# An antibody Fv against an archaeal ArsR-type protein

Our target is an HTH arsR-type domain-containing protein from Archaea.

Target sequence: MLKAKVFKALSDPVRLKILTHLRNGEKCVCEIVPYIGIPQPLVSRHLAILKRCGLVKNRKMGNRRLYFVTDPAIFKIIDAVNDDLLSALLKHAVEQIV

Starting Fv, numbered sequentially along each chain: VH: DVQLQESGPGLVKPSQSLSLTCSVTGYTSTSGTVENWIRQFPGNKLEWMGYIAGGRYPYYNPSLKNRVSITRDTSKNQFFLKLNSVTAEDTARYYCTRNISSSIYWGQGTLVTVSA VL: DIVMTQSQKFMSTSVGDRVSITCKASQNVDLELAWYQQKPGQSPKLLIYSATRRYTGVPDRFTGSGSGTDFTLTINNMKSEDLADYFCQQMDKSHRTFGAGTKLELK

This is the structural model for those sequences.
Amino acid sequence: MLKAKVFKALSDPVRLKILTHLRNGEKCVCEIVPYIGIPQPLVSRHLAILKRCGLVKNRKMGNRRLYFVTDPAIFKIIDAVNDDLLSALLKHAVEQIV
Amino acid sequence: DVQLQESGPGLVKPSQSLSLTCSVTGYTSTSGTVENWIRQFPGNKLEWMGYIAGGRYPYYNPSLKNRVSITRDTSKNQFFLKLNSVTAEDTARYYCTRNISSSIYWGQGTLVTVSA
Amino acid sequence: DIVMTQSQKFMSTSVGDRVSITCKASQNVDLELAWYQQKPGQSPKLLIYSATRRYTGVPDRFTGSGSGTDFTLTINNMKSEDLADYFCQQMDKSHRTFGAGTKLELK
């Protein structure tokens, strides 16, 4: 697994939001869709991308399919991009325009 | 019905280790469940101590990471807290919780007093 | 660490009032915010998850609102059974944190 494939999977606001929602344990699509607020086919496509990359898995529970994060260590990477860093990067980007 | 029950000694001496067990009935641990330990101090302040995800990936409160250990025994449907080098400041009611989908299940809590 | 601030430790209120309890996060936590109710001698009970969604069995008079850093729990038509401690908890970061709580009391 190349690092670039992992970062490519993370480089989408919807997929980051899905992962953050799953940080607190498994969720069904029925819970993820309303949380994300976009149509179910688009949520399912994002989940498929995360699944193919190995960031999430699913399992059956009755008639529902529950998604969960395979290795929560991914959140160490996501959380490293914190508000302080984002503010600093934005400041530097704005300074370059002047 | 999912039920959680904390067990362990109610009194621990300073510098020793606190060990607690959470026994779960009604839903078996899976790769998708998340198990937490939370404590409530005198004065009602709540502190998240850590969780274990999928039975393999513990994550701890940074203020406790050098002292805290959380593990799970899926075959017994149990998970455990160990807190090393306790002091009187660790006196609290300790809760275990489990996240299943949008539900968060809490145990009844067990009081642990740290005193000589 | 994400600090969760509940600015009011105690709130005096009357039956029938509309009560609003606030919680402010020191960093953006998106919608990953829960509200709990705790009565004396009981464990905390989940009221609101994902900032705005009522947990199963929670009366309609409880409403969660907000996103990002500013969150509110509103109790419309307060009842005597709603006298309790109320806590917020952020669940956006691996290191969860709680607010210090707000105790709701009768005048």

Every structure and outcome here is a computed prediction, untested by experiment.

## The light chain near target R23 and N24

We begin with light S94→E, in CDR-L3, and the modelled interaction stays about the same. The serine only grazes target R23 and D79. Glutamate ends up near D79, like charge beside like charge, which may offset any attraction to the arginine. The starting design remains the current lead.

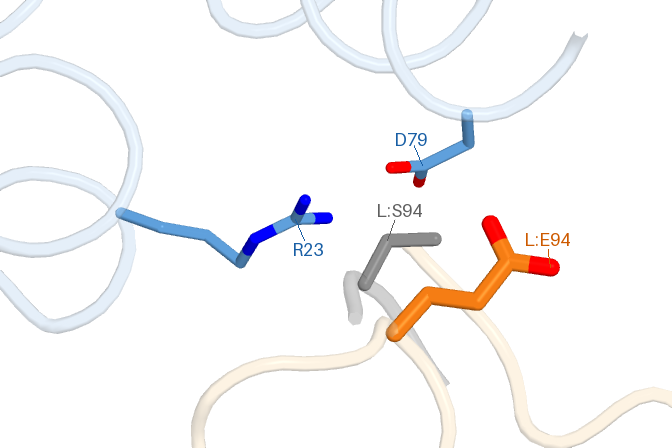
Light S94→E beside target R23 and D79, with the old side chain in gray, the new one in orange and the target's residues in blue. Throughout, dashed lines are the polar contacts of just the one model drawn; only those that persist from model to model count as bonds in the text.

Next comes light E32→M, in CDR-L1, which underperforms badly in silico. The glutamate hydrogen-bonds to target H21, N24 and Y35. The variant cannot be placed reliably on the target, so we can only infer that methionine fails to replace this polar network. We keep the glutamate.

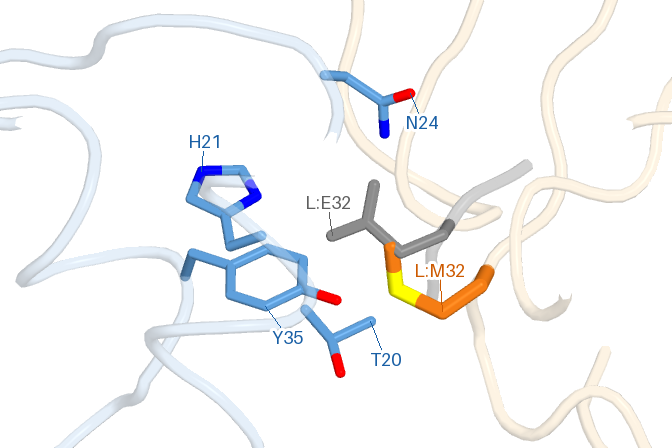
Light E32→M, laid onto the earlier design's pose, with target T20, H21, N24 and Y35.

## The surfaces at target P72 and Y35

Heavy Y57→F, in CDR-H2, makes no appreciable difference in silico. Either ring rests against target D71 and P72, so the hydroxyl seems dispensable. The tyrosine stays.

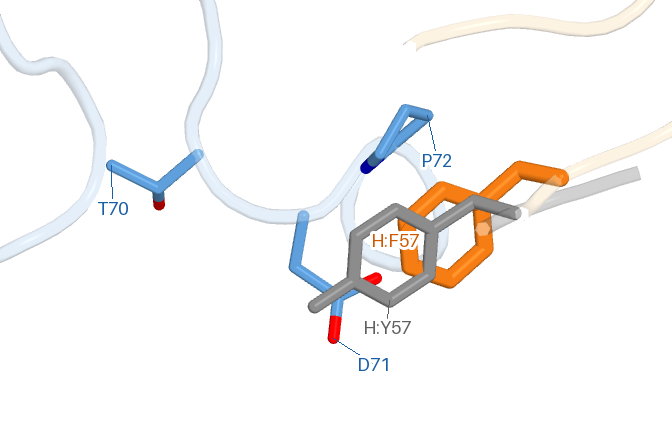
Heavy Y57→F with target T70, D71 and P72.

What about light L31→F, in CDR-L1? It also runs level with the current lead, and is set aside. Leucine and phenylalanine both lean on target Y35, and the larger side chain finds no additional partner.

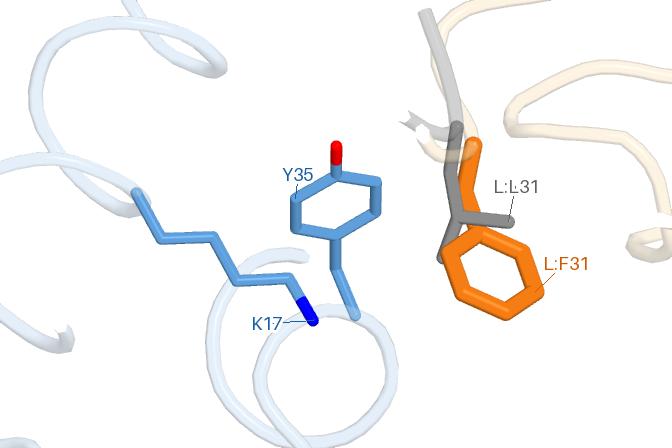
Light L31→F with target K17 and Y35.

## Both chains around target R23

Now take three edits together: heavy S31→V, heavy A53→Y and light D92→Y. The modelled interaction gets much stronger. In CDR-H1, valine keeps the serine's contact with target F68 and adds R59. In CDR-H2, where alanine reaches only target P72, tyrosine also lies against R23 and V69 and hydrogen-bonds to the backbone of L22 and V69.

Light position 92 trades a backbone hydrogen bond to target R23 for packing against T20. Elsewhere, light S94 gains a hydrogen bond to target R23, and heavy N99 loses one to the backbone of target N24. Heavy Y53 makes the richest new contacts, but we cannot separate its share from the others. All three edits enter the current lead.

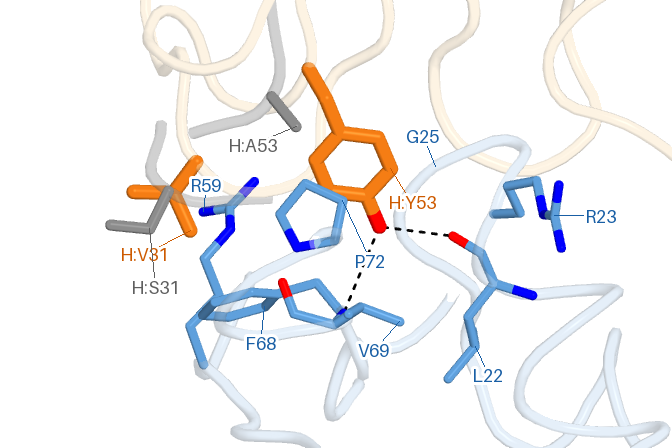
Heavy A53→Y and S31→V among target L22, R23, R59, F68, V69 and P72.

On this background we meet light S94→E again, and it outperforms the current lead in silico. The serine's hydrogen bond to target R23 gives way to a salt bridge, and the glutamate also nestles against R23 and F75. Remember that the same edit is neutral in the starting design. The intervening edits have plausibly positioned the loop so that the opposite charges can pair. We carry light E94 forward.

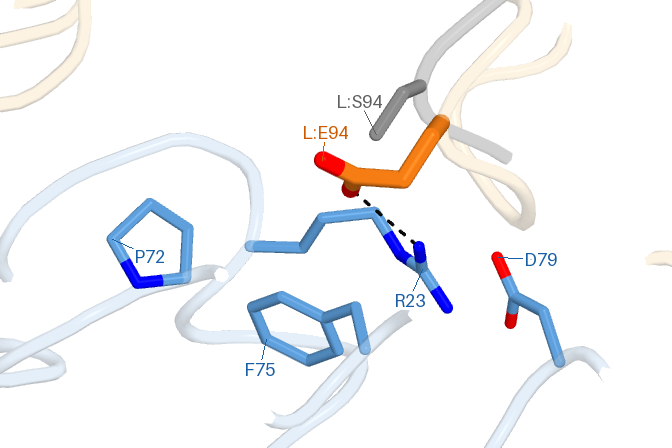
Light S94→E with target R23, P72, F75 and D79.

## Contacts at target N24 and P72

With light M91→T, in CDR-L3, the modelled interaction gets weaker. Methionine touches target N24 and hydrogen-bonds to it through its backbone. Threonine keeps the touch but loses the bond, and light E32 stops packing against target H21. Perhaps a short, branched side chain shifts the loop. We stay with methionine.

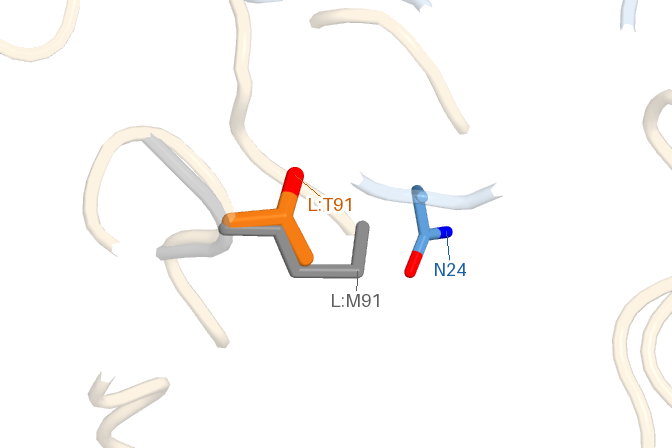
Light M91→T beside target N24.

Heavy Y57→F returns, and leaves the modelled interaction essentially unchanged. Both rings still cover target D71 and P72, so the hydroxyl looks unimportant in two backgrounds. The current lead keeps its tyrosine.

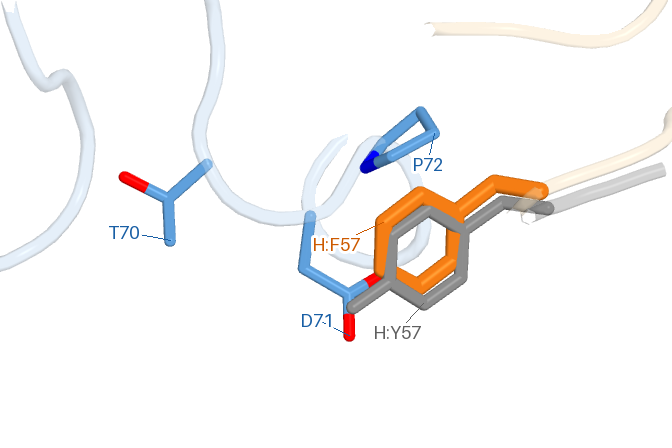
Heavy Y57→F next to target T70, D71 and P72.

Light R96→I, in CDR-L3, underperforms in silico and is dropped. Arginine lies along target R23 and hydrogen-bonds to its backbone and to N24, whereas isoleucine, shorter and nonpolar, scarcely reaches N24. The effect spreads across chains: heavy Y53 loses contacts with target L22 and R23, and heavy S101 loses its bond to target K27. New packing between heavy Y59 and target P72 apparently cannot compensate.

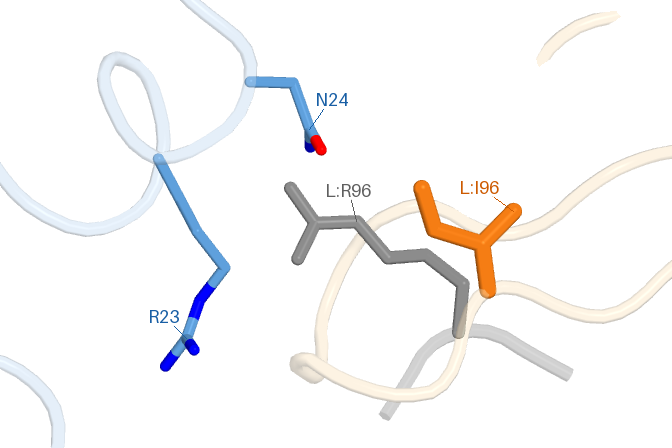
Light R96→I with target R23 and N24.

## The heavy chain along the target's G25 to K27 loop

Our next edit is heavy Y27→H, in CDR-H1, and the modelled interaction gets stronger. In the starting design the tyrosine hydrogen-bonds to target E26 and R59, but by now it has no consistent contact, and neither does histidine. The differences lie elsewhere. Heavy T30 gains a hydrogen bond to target E26 and packing against R59, and light Q27 meets target D83, while heavy S101 loses backbone bonds to target E26 and K27. The effect may be indirect, and the contacts do not settle its cause. Heavy H27 joins the current lead.

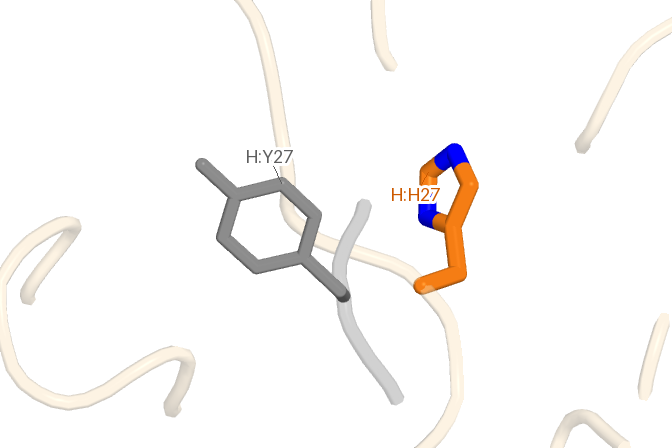
Heavy Y27→H, with the old binder laid onto the new pose and no target residue near enough to draw.

Consider heavy V34→L, Y57→S and S101→G, one edit in each heavy CDR. This combination underperforms by a wide margin in silico. Leucine touches target N24 and G25, as valine does. Serine, however, gives up the ring's packing against target D71 and P72, and glycine loses the hydrogen bond to target E31. Heavy Y53 gains some packing, while light Q27 and E32 lose some. The two shortened side chains are reasonable suspects, though this trial isolates neither, and none of the edits is kept.

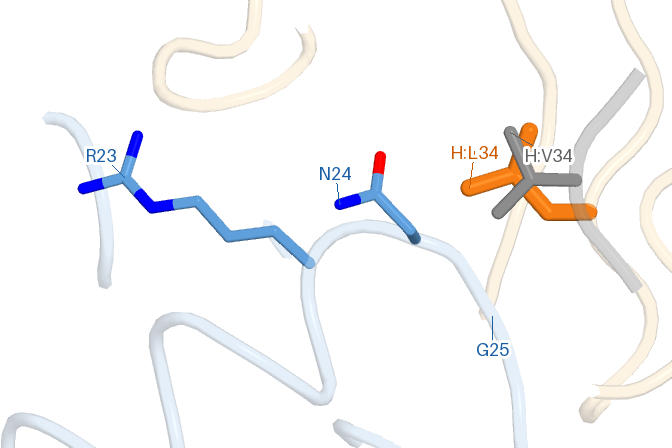
Heavy V34→L with target R23, N24 and G25.

## The light chain along the target's helices

Light E32→D makes the modelled interaction weaker. Glutamate hydrogen-bonds to target H21, N24 and Y35 and sits against T20, H21 and Y35. Aspartate holds on to Y35 alone. It has the same charge but is one methylene shorter, so, taken with methionine, it suggests that this site needs both a polar tip and enough reach. Glutamate stays.

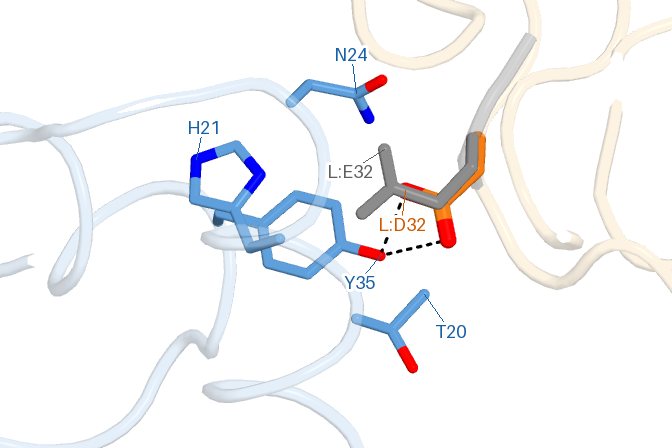
Light E32→D with target T20, H21, N24 and Y35.

How does light S50→L fare, in CDR-L2? It underperforms in silico. Leucine keeps the serine's contact with target Y35 and adds H21, but heavy S102 loses its backbone bond to target E31, and light Q27 and E32 lose packing against target D83 and T20, respectively. The extra bulk may nudge the partners out of alignment, and we retain serine.

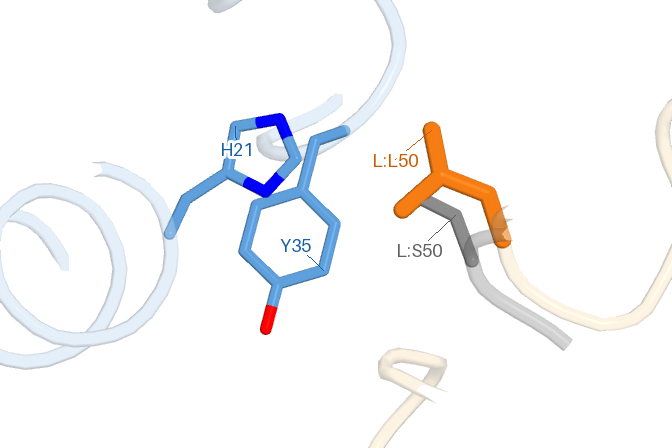
Light S50→L with target H21 and Y35.

Turning to light Y92→P, we see the modelled interaction weaken. Proline preserves the backbone hydrogen bond that tyrosine now makes to target R23, but loses the packing against T20. Nearby, light M91 loses its bond to target N24, and light E94 and Q27 lose packing too. Both the missing aromatic ring and proline's constrained backbone could contribute. The current lead stands.

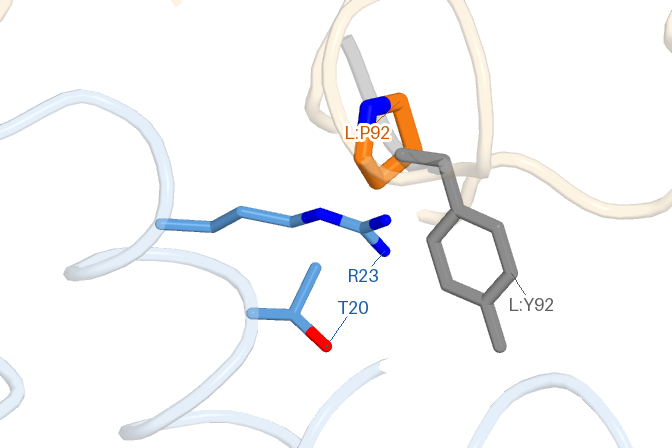
Light Y92→P with target T20 and R23.

Heavy T33→H, light L31→V and light K93→W arrive together, and the variant underperforms in silico. Heavy position 33 only brushes target E26 either way, and light position 31 still meets target Y35. Tryptophan settles against target D79 and N82, which lysine hardly reaches, and hydrogen bonds appear elsewhere, although light E32 loses packing against target H21. With mostly gains on view, the contacts do not explain this outcome. We leave all three edits behind.

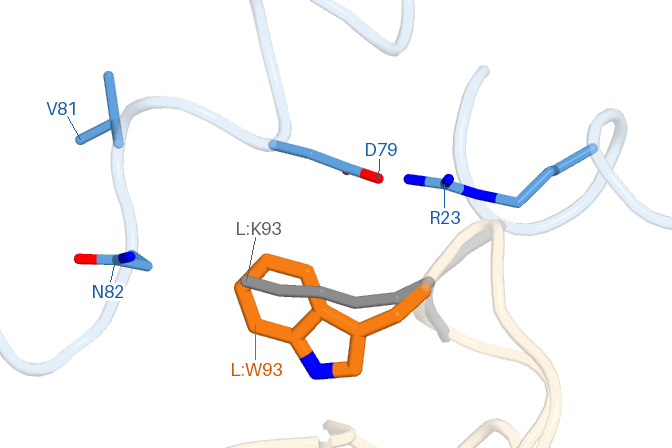
Light K93→W with target R23, D79, V81 and N82.

Light Y92→F performs on a par with the current lead in silico. Phenylalanine keeps both the packing against target T20 and the backbone bond to R23, although light E32 slips off T20. Set beside proline, this suggests that the aromatic ring suits the site and the hydroxyl adds little. The tyrosine remains.

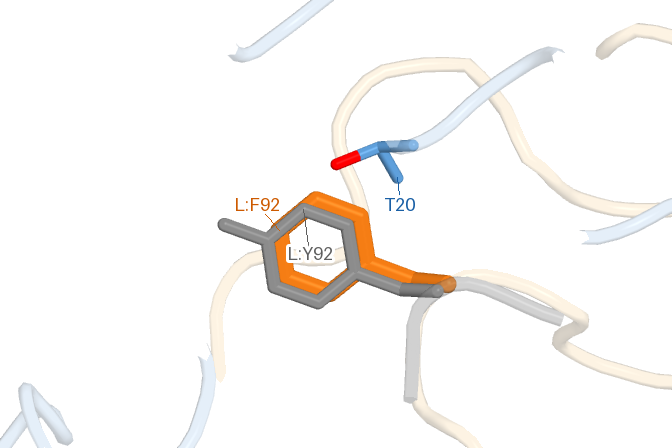
Light Y92→F beside target T20.

## The interface as a whole

The best design carries heavy Y27→H, S31→V and A53→Y with light D92→Y and S94→E. It far outperforms the starting design in silico, and its interface is predicted with confidence.

Its sequence is: VH: DVQLQESGPGLVKPSQSLSLTCSVTGHTSTVGTVENWIRQFPGNKLEWMGYIYGGRYPYYNPSLKNRVSITRDTSKNQFFLKLNSVTAEDTARYYCTRNISSSIYWGQGTLVTVSA VL: DIVMTQSQKFMSTSVGDRVSITCKASQNVDLELAWYQQKPGQSPKLLIYSATRRYTGVPDRFTGSGSGTDFTLTINNMKSEDLADYFCQQMYKEHRTFGAGTKLELK

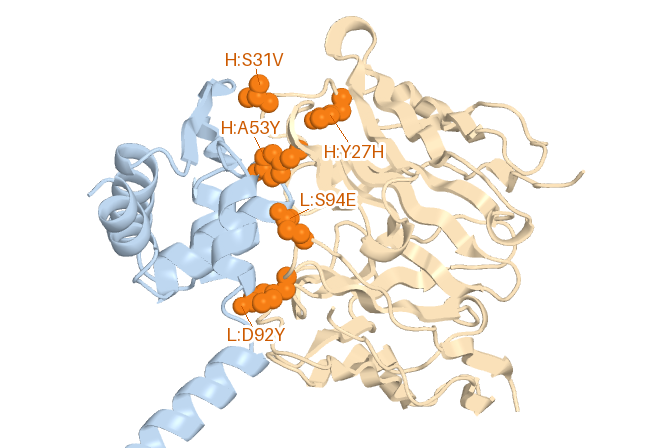
The whole final complex, with the target in pale blue, the binder in pale orange and the side chains that differ from the start as orange spheres.

So what does this target want? On the light chain, the predictions favor long polar side chains: glutamate at 32 for target H21, N24 and Y35, arginine at 96 for target R23 and N24, and glutamate at 94, provided its surroundings let it pair with R23. They also favor methionine over threonine at light 91, and an aromatic ring at light 92 against target T20.

On the heavy chain, they favor tyrosine at 53, bridging target L22 and V69, and valine at 31 against target F68, though these are tested only as a set with light Y92. Histidine is preferred to tyrosine at heavy 27, for unclear reasons. Either tyrosine or phenylalanine serves at heavy 57 over target P72, and the hydrogen bond from heavy S101 to target E31 looks worth preserving.

The predictions argue against shortening light E32, making light 32 or 96 nonpolar, adding bulk at light 50 or putting proline at light 92. They also suggest judging each new contact by what happens across the whole interface, since a gain in one loop can come with losses in another.